# Designing a minibinder against a DUF7086 protein

A histidine is the most distinctive residue of this site. It sits on a helix between leucine and methionine side chains, and its ring offers both a flat face for packing and nitrogens for hydrogen bonding. The target is a DUF7086 domain-containing protein from flowering plants (Mesangiospermae), possibly a single domain of it, and the binder is a 72-residue helical miniprotein.

Target sequence: MDEEMGRKRAKIEKDRLNLSLSPPLSPPRSQSPTHVDDGDLIVPPYPWATNREATVHTLSYLLSHNITTISGTVQCKRCNNQESMSYELHPKFMEISQFIREHKHAMHDRAPPEWMNPEFPACRTCSQPNCMKPVISTNESSINWLFLLLGQTLGCCTLSQLKFFCKHTKNHRTGAKDRVLYLTYLALCKQLDPTGPFDIHQY

Starting binder: QPFFSFSSAYYYFRFWARLLRQVENDDEAEGLIKVFIRLAPKEGVSEEEAARILRLLRALIRARRRRRRRRQ

Backbone model:
């Protein structure tokens, strides 16, 4: 109870700082229809998530608070068996970070084939290869973004789901799936490591 | 792509040093050190290299505290 109230107050204070640091908009337009809520605040759906849509804590925050494994649900596309899968946050992110550092220049702002067409683990139940696909929530607020990043399976998201991410992280939302997927990867990595090689051209 | 190796003490230190510079307070800095100590052996860092890196990370924490005190 007190913890929830403290988070709401802290979030409101952060929002005020963000608004005061944002360029002043032209006088807030009285919009018709009226914008009903400033409903950017959510209950964090995962320990790695913040109280804003599609945002993750930094790697420094997660590790310093002993959040070192990230879990999600996968389902065999052959036998439909579901199971929990976990990634070690630090080494998996370093693997992704190194891949981006080495290849970003050559990507030309488009997701490479490895991201567009991910490979999947074998099913432990039916032993079929390349079949344990992540289960992605139809509720966009419940998408396990960090799990999908660490598994390099963000390409399993629909274009609409990726555009939801970009909308709520103030990134460009138009374009083909390979462009939007590229933006999603870089933006999510930038949230985790703001000083890493994840800058995006926003033209 | 080959399995990512943490055998290079320089690269491993630089990554953790970068994380340490991003924490907001001493409790988070201590939390990060505790996680480093637990994770380094699992990530293939020798005990000798981990000890060396730990001394460097602690030096960064002390430098951060000195800069904060000077502003008071």

Every structure here comes from a model, and every effect on binding is a prediction from those structures, with nothing measured.

The histidine is target His90. In the starting complex, binder Tyr12, Phe15, Trp16 and Glu43 surround it, while binder Phe4, Phe6, Tyr11 and Phe15 cover nearby target Met94. Helices 2 and 3 of the binder also lie across a second target helix, which carries Leu59, Ser60, Leu63 and Ser64.

Each candidate is made from the current lead, the best design so far, and compared with it. Edited residues always belong to the binder.

## The patch around target Leu59 and Leu63

The first candidate changes Leu32 to Gln, and predicted binding is sharply reduced. In the lead, this helix 3 leucine rests against target Leu63 and Ser64. With glutamine, the model cannot place the binder reliably. The likely cost is putting a polar amide, which needs water or hydrogen-bond partners, against a leucine. The edit is dropped.

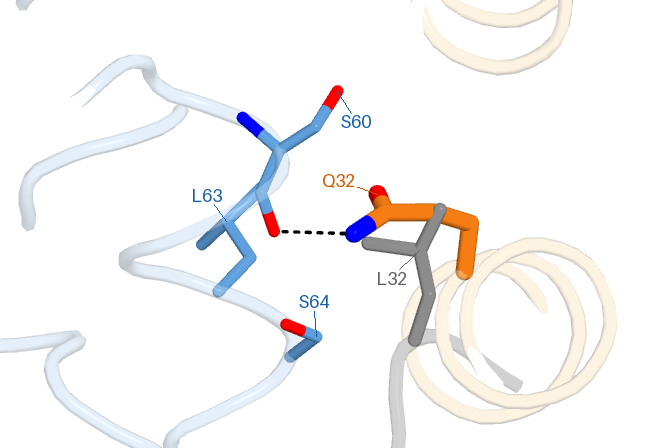
Leu32 to Gln beside target Ser60, Leu63 and Ser64, with the old side chain gray, the new one orange and target residues blue. Throughout, dashed lines are the polar contacts of just the one model drawn; some don't hold up in repeat predictions, and the text doesn't count them.

With Leu19 to Phe, the modelled interaction gets much weaker. Leu19, on helix 2, packs against target Leu59, and there is a backbone hydrogen bond between it and target Ser60. The variant has no dependable docked arrangement. Phenylalanine is also hydrophobic, so the problem is probably shape, with a rigid ring fitting poorly where leucine sits. Leu19 stays.

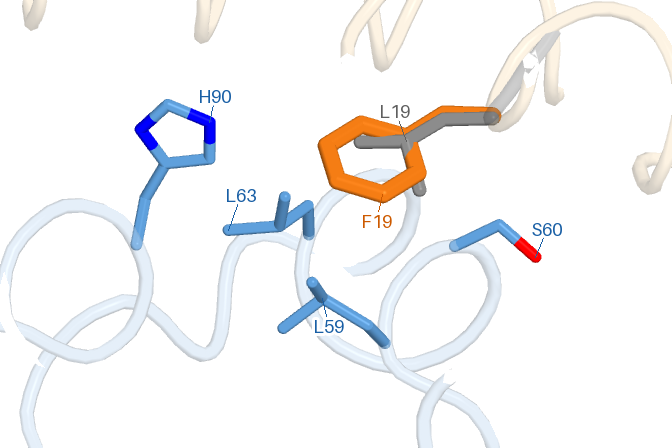
Leu19 to Phe, shown with target Leu59, Ser60, Leu63 and His90.

Combining Val35 to Leu with Leu39 to Val reduces predicted binding by a large margin. Both positions are on helix 3, where Val35 touches target Leu63 and Thr68, and Leu39 only grazes target His90. The binder's placement becomes uncertain. A longer residue at 35 might crowd the patch, and a shorter one at 39 might leave a gap, but the effects cannot be separated. Neither edit is kept.

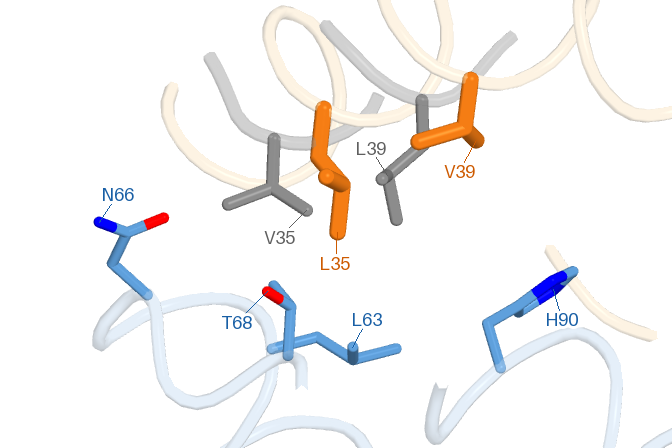
Val35 to Leu and Leu39 to Val near target Leu63, Asn66, Thr68 and His90.

## Polar contacts and the hydrophobic face beside them

Next come Gln22 to Glu and Glu43 to Tyr, and the modelled interaction gets weaker. Gln22, on helix 2, hydrogen-bonds to target Ser60 and Thr195, whereas glutamate finds no lasting partner, perhaps because it cannot donate a hydrogen bond. On helix 3, Tyr43 preserves the glutamate's hydrogen bond and packing with target His90 and also reaches Pro91.

The binder shifts as well. Its Phe15, Leu39 and Lys42 gain contact with target Leu63, Thr68 and Glu88, respectively. Meanwhile Phe15 leaves target Met94, Trp16 leaves target His90, and Arg18 loses its hydrogen bond to target Thr195. The gains apparently do not cover the losses, and the starting design remains the lead.

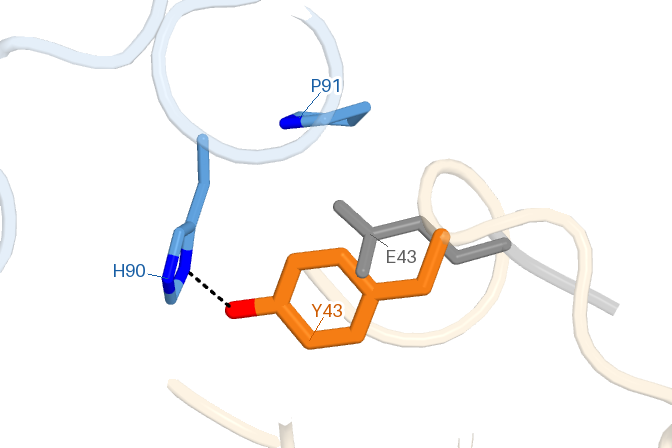
Glu43 to Tyr next to target His90 and Pro91.

A candidate carrying Phe4 to Leu, Leu19 to Val and Val35 to Met has greatly reduced predicted binding. The original residues pack against target Met94, Leu59, and the Leu63 and Thr68 pair, respectively, and the variant yields no trustworthy complex. No single edit can be blamed. Still, all three replacements are nonpolar, which suggests that fit matters beyond hydrophobicity. The set is discarded.

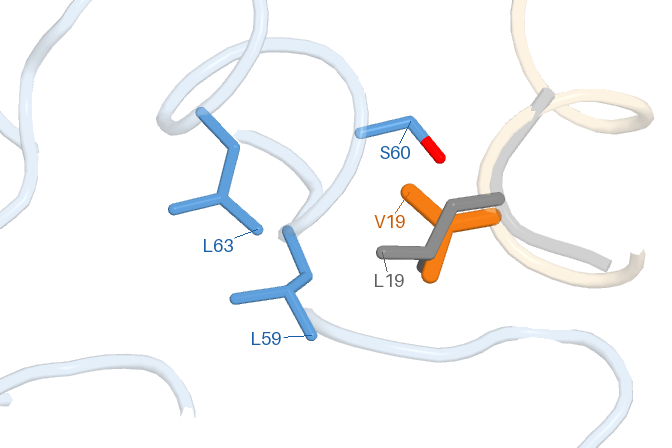
Leu19 to Val laid onto the earlier design's pose, with target Leu59, Ser60 and Leu63.

When Arg18 to Phe, Leu32 to Arg and Glu43 to Ala are made together, the modelled interaction gets far weaker. Arg18 forms a salt bridge with target Asp193 and a hydrogen bond to Thr195, though it also lies near the like charge of target Arg101. Phenylalanine can make neither bond, and alanine cannot reproduce the Glu43 hydrogen bond to target His90. Arg32 brings a charge to a position facing target Leu63, echoing the earlier glutamine. Any of these could explain why the binder no longer docks convincingly, and none is retained.

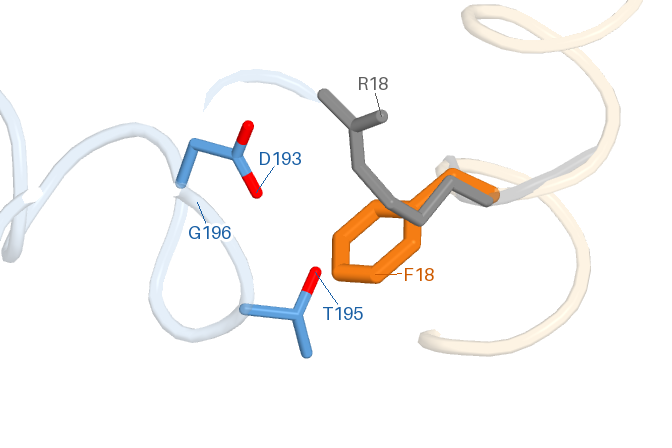
Arg18 to Phe laid onto the earlier design's pose, with target Asp193, Thr195 and Gly196.

## Helix 1 and the approach to target His90

Changing Ser5 to Phe improves predicted binding. Neither side chain holds a consistent target contact in this comparison, and binder Gln22 actually loses its hydrogen bond to target Ser60, so the contacts do not explain the gain. The ring is on helix 1, between phenylalanines that touch target Met94, and might help organize that cluster. This candidate becomes the current lead.

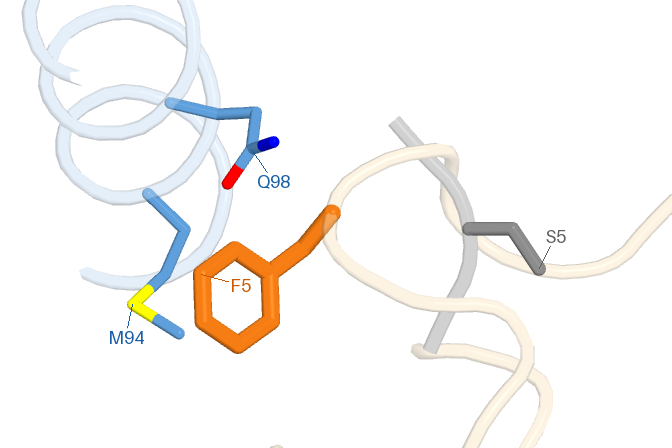
Ser5 to Phe with the old binder laid onto the new pose, showing target Met94 and Gln98.

The pair Leu39 to Ile and Ile61 to Ala makes the modelled interaction stronger. Where leucine only brushes target His90, isoleucine packs against it, plausibly because its different branching presents a better surface to the ring. Binder position 61, on helix 4, has no regular target contact before or after. The new packing is an attractive explanation, but the alanine could contribute indirectly. Both edits are carried forward.

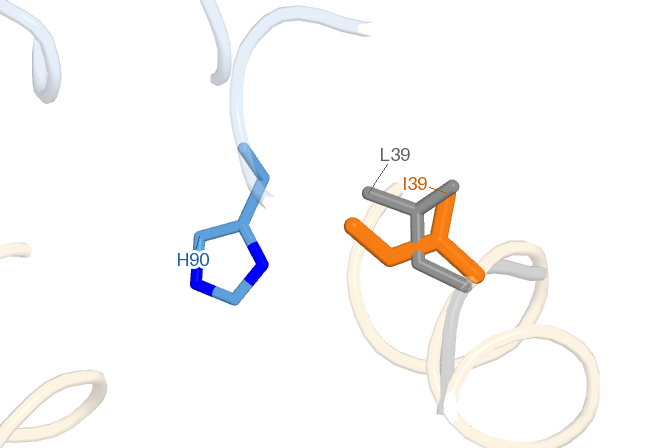
Leu39 to Ile with the old binder laid onto the new pose, showing target His90.

Ile39 to Val, on its own, reduces predicted binding. Valine has the same branching as isoleucine but is one carbon shorter. The packing against target His90 disappears and the binder moves, suggesting that this pose needs both the reach and the shape of isoleucine. The lead keeps Ile39.

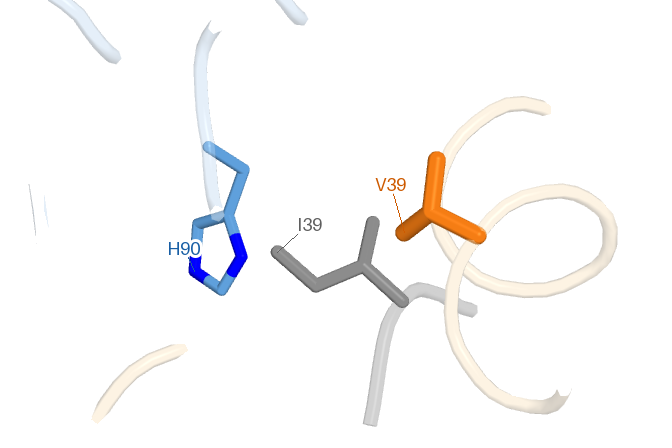
Ile39 to Val beside target His90.

For Pro2 to Asn with Glu43 to Tyr, predicted binding is heavily reduced. Pro2 has no persistent target contact in the current lead, while Glu43 both hydrogen-bonds to and packs against target His90. The variant's position on the target is unresolved. Losing proline could loosen the start of helix 1, or tyrosine could disturb the fit around the histidine. Both edits are left behind.

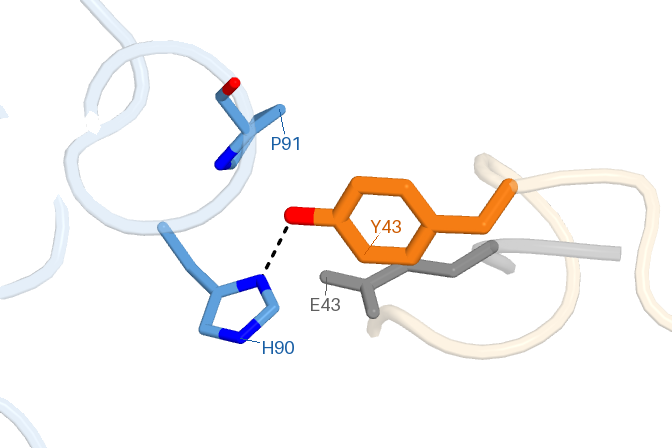
Glu43 to Tyr, drawn with target His90 and Pro91.

## The Ser60 edge of the target and binder helix 4

After Gln22 to Tyr, the modelled interaction is much weaker. In the current lead, the glutamine lies against target Ser60. Tyrosine lies against target Thr195 instead, and the binder is displaced. The earlier glutamate also fails to hold Ser60, so this spot may suit a neutral, flexible side chain of moderate size. Gln22 is retained.

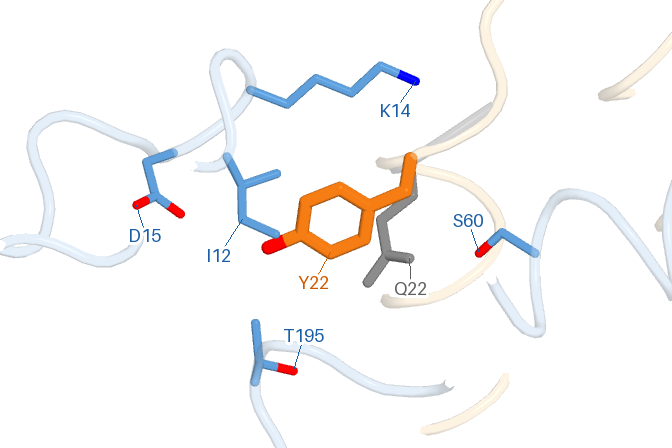
Gln22 to Tyr with the old binder laid onto the new pose, showing target Ile12, Lys14, Asp15, Ser60 and Thr195.

Glu48 to Arg leaves predicted binding essentially unchanged. This helix 4 position makes no sustained contact with the target with either charge, which probably explains why the reversal is tolerated despite some movement of the binder. The lead stays as it is.

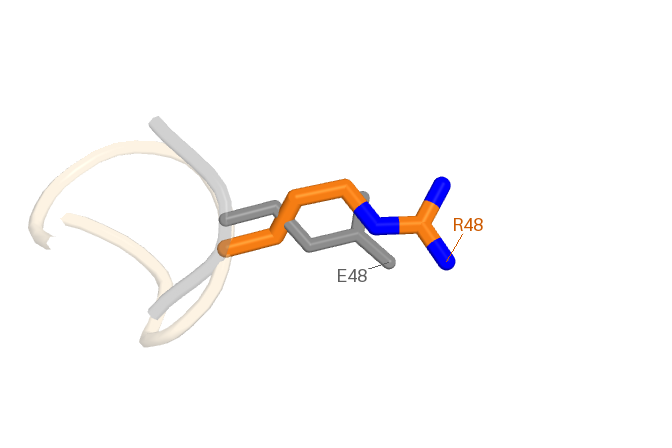
Glu48 to Arg, with no target residue close enough to be drawn.

## From target Leu63 across to Met94

Pro2 to Ser, Phe5 to Gly and Val35 to Ala together weaken the modelled interaction. Alanine still touches target Leu63 but gives up valine's contact with Thr68, and the pose changes. Positions 2 and 5 have no stable target contacts on either side of this comparison, although glycine removes the helpful phenylalanine and tends to destabilize helices. Either end of the interface could be responsible, and the edits are not adopted.

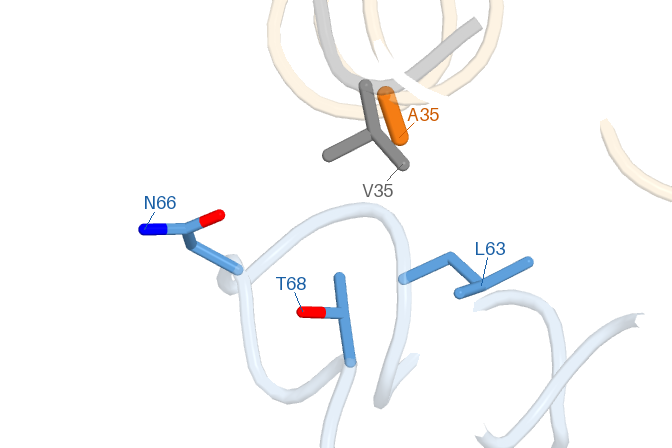
Val35 to Ala near target Leu63, Asn66 and Thr68.

With Tyr10 to Glu, Phe15 to His and Arg64 to Gly, predicted binding is improved. Phe15 packs against target Leu59, His90 and Met94. Histidine keeps the Met94 packing, leaves Leu59, and forms a hydrogen bond to His90. Binder positions 10, on helix 2, and 64, on helix 4, have no steady hold on the target before or after.

As the binder resettles, its Arg18 loses the salt bridge to target Asp193 and its Ile39 comes off target His90, so neither contact is indispensable. A ring that can both pack and hydrogen-bond plausibly suits this partly polar spot, but His15 is not tested alone. All three edits enter the current lead.

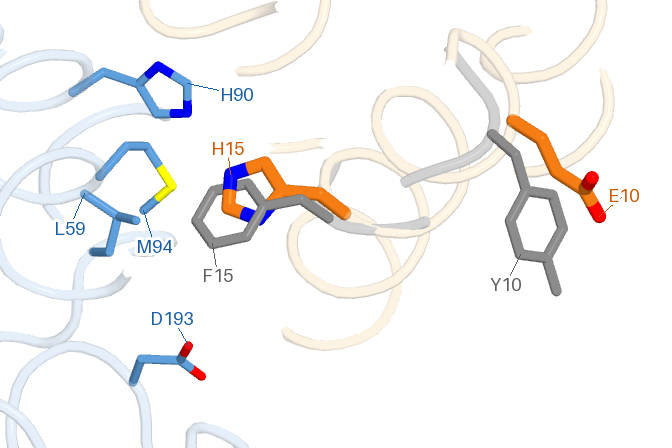
Phe15 to His and Tyr10 to Glu, with target Leu59, His90, Met94 and Asp193.

The combination of Val35 to Ala and Glu43 to Tyr reduces predicted binding. Alanine again keeps target Leu63 and loses Thr68, while tyrosine maintains the interactions with target His90 and adds Pro91. In the shifted pose, binder Phe3 meets target Gln98, Ile39 returns to target His90, and Lys42 forms a salt bridge with target Glu88, but binder Phe6 leaves target Met94. The lost packing may matter more than the added contacts. Neither edit is kept.

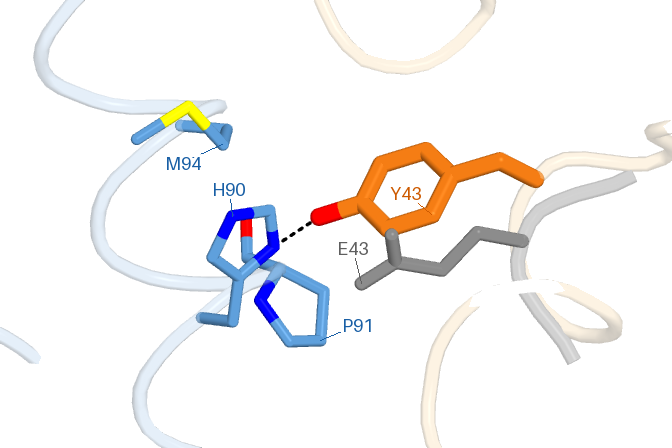
Glu43 to Tyr alongside target His90, Pro91 and Met94.

## The whole interface

The best design overall carries Ser5 to Phe, Tyr10 to Glu, Phe15 to His, Leu39 to Ile, Ile61 to Ala and Arg64 to Gly. Its predicted binding is greatly improved over the start, and its interface is modelled with confidence. In this complex, binder Phe5 does pack against target Met94, Glu95 and Gln98, and binder Pro2 rests on target Pro91.

Final binder: QPFFFFSSAEYYFRHWARLLRQVENDDEAEGLIKVFIRIAPKEGVSEEEAARILRLLRALARAGRRRRRRRQ

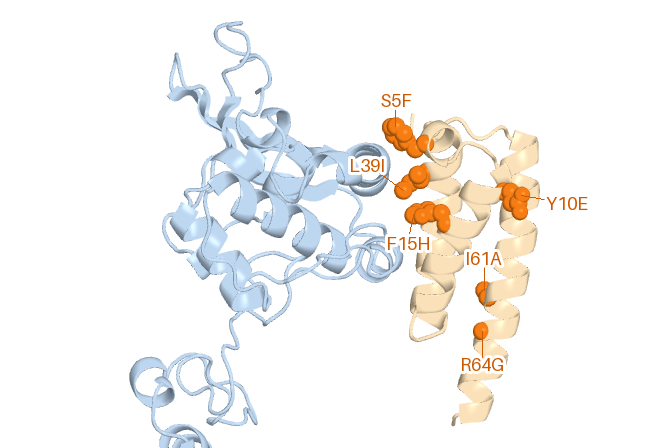
The final complex, with the target pale blue, the binder pale orange, and side chains that differ from the start as orange spheres.

The predictions favor closely fitted aliphatic residues over target Leu59 and Leu63: leucine at binder positions 19 and 32, and valine at 35. Around target His90, they favor rings and hydrogen-bond partners, supplied by binder His15, Trp16 and Glu43. Isoleucine at 39 does better than valine, although its contact depends on the pose. Target Met94 is covered by the aromatic side chains of binder Phe5, Phe6 and His15. At the polar rim, binder Gln22 sits against target Ser60, while binder Glu28 and Arg38 hydrogen-bond to target His65 and Asn66, respectively, though those two binder residues are never varied.

The clearest things to avoid are a polar residue at binder position 32 and a bulky ring at 19 or 22. Resizing Val35 or putting tyrosine at 43 also accompanies weaker predicted binding every time, although always alongside other edits.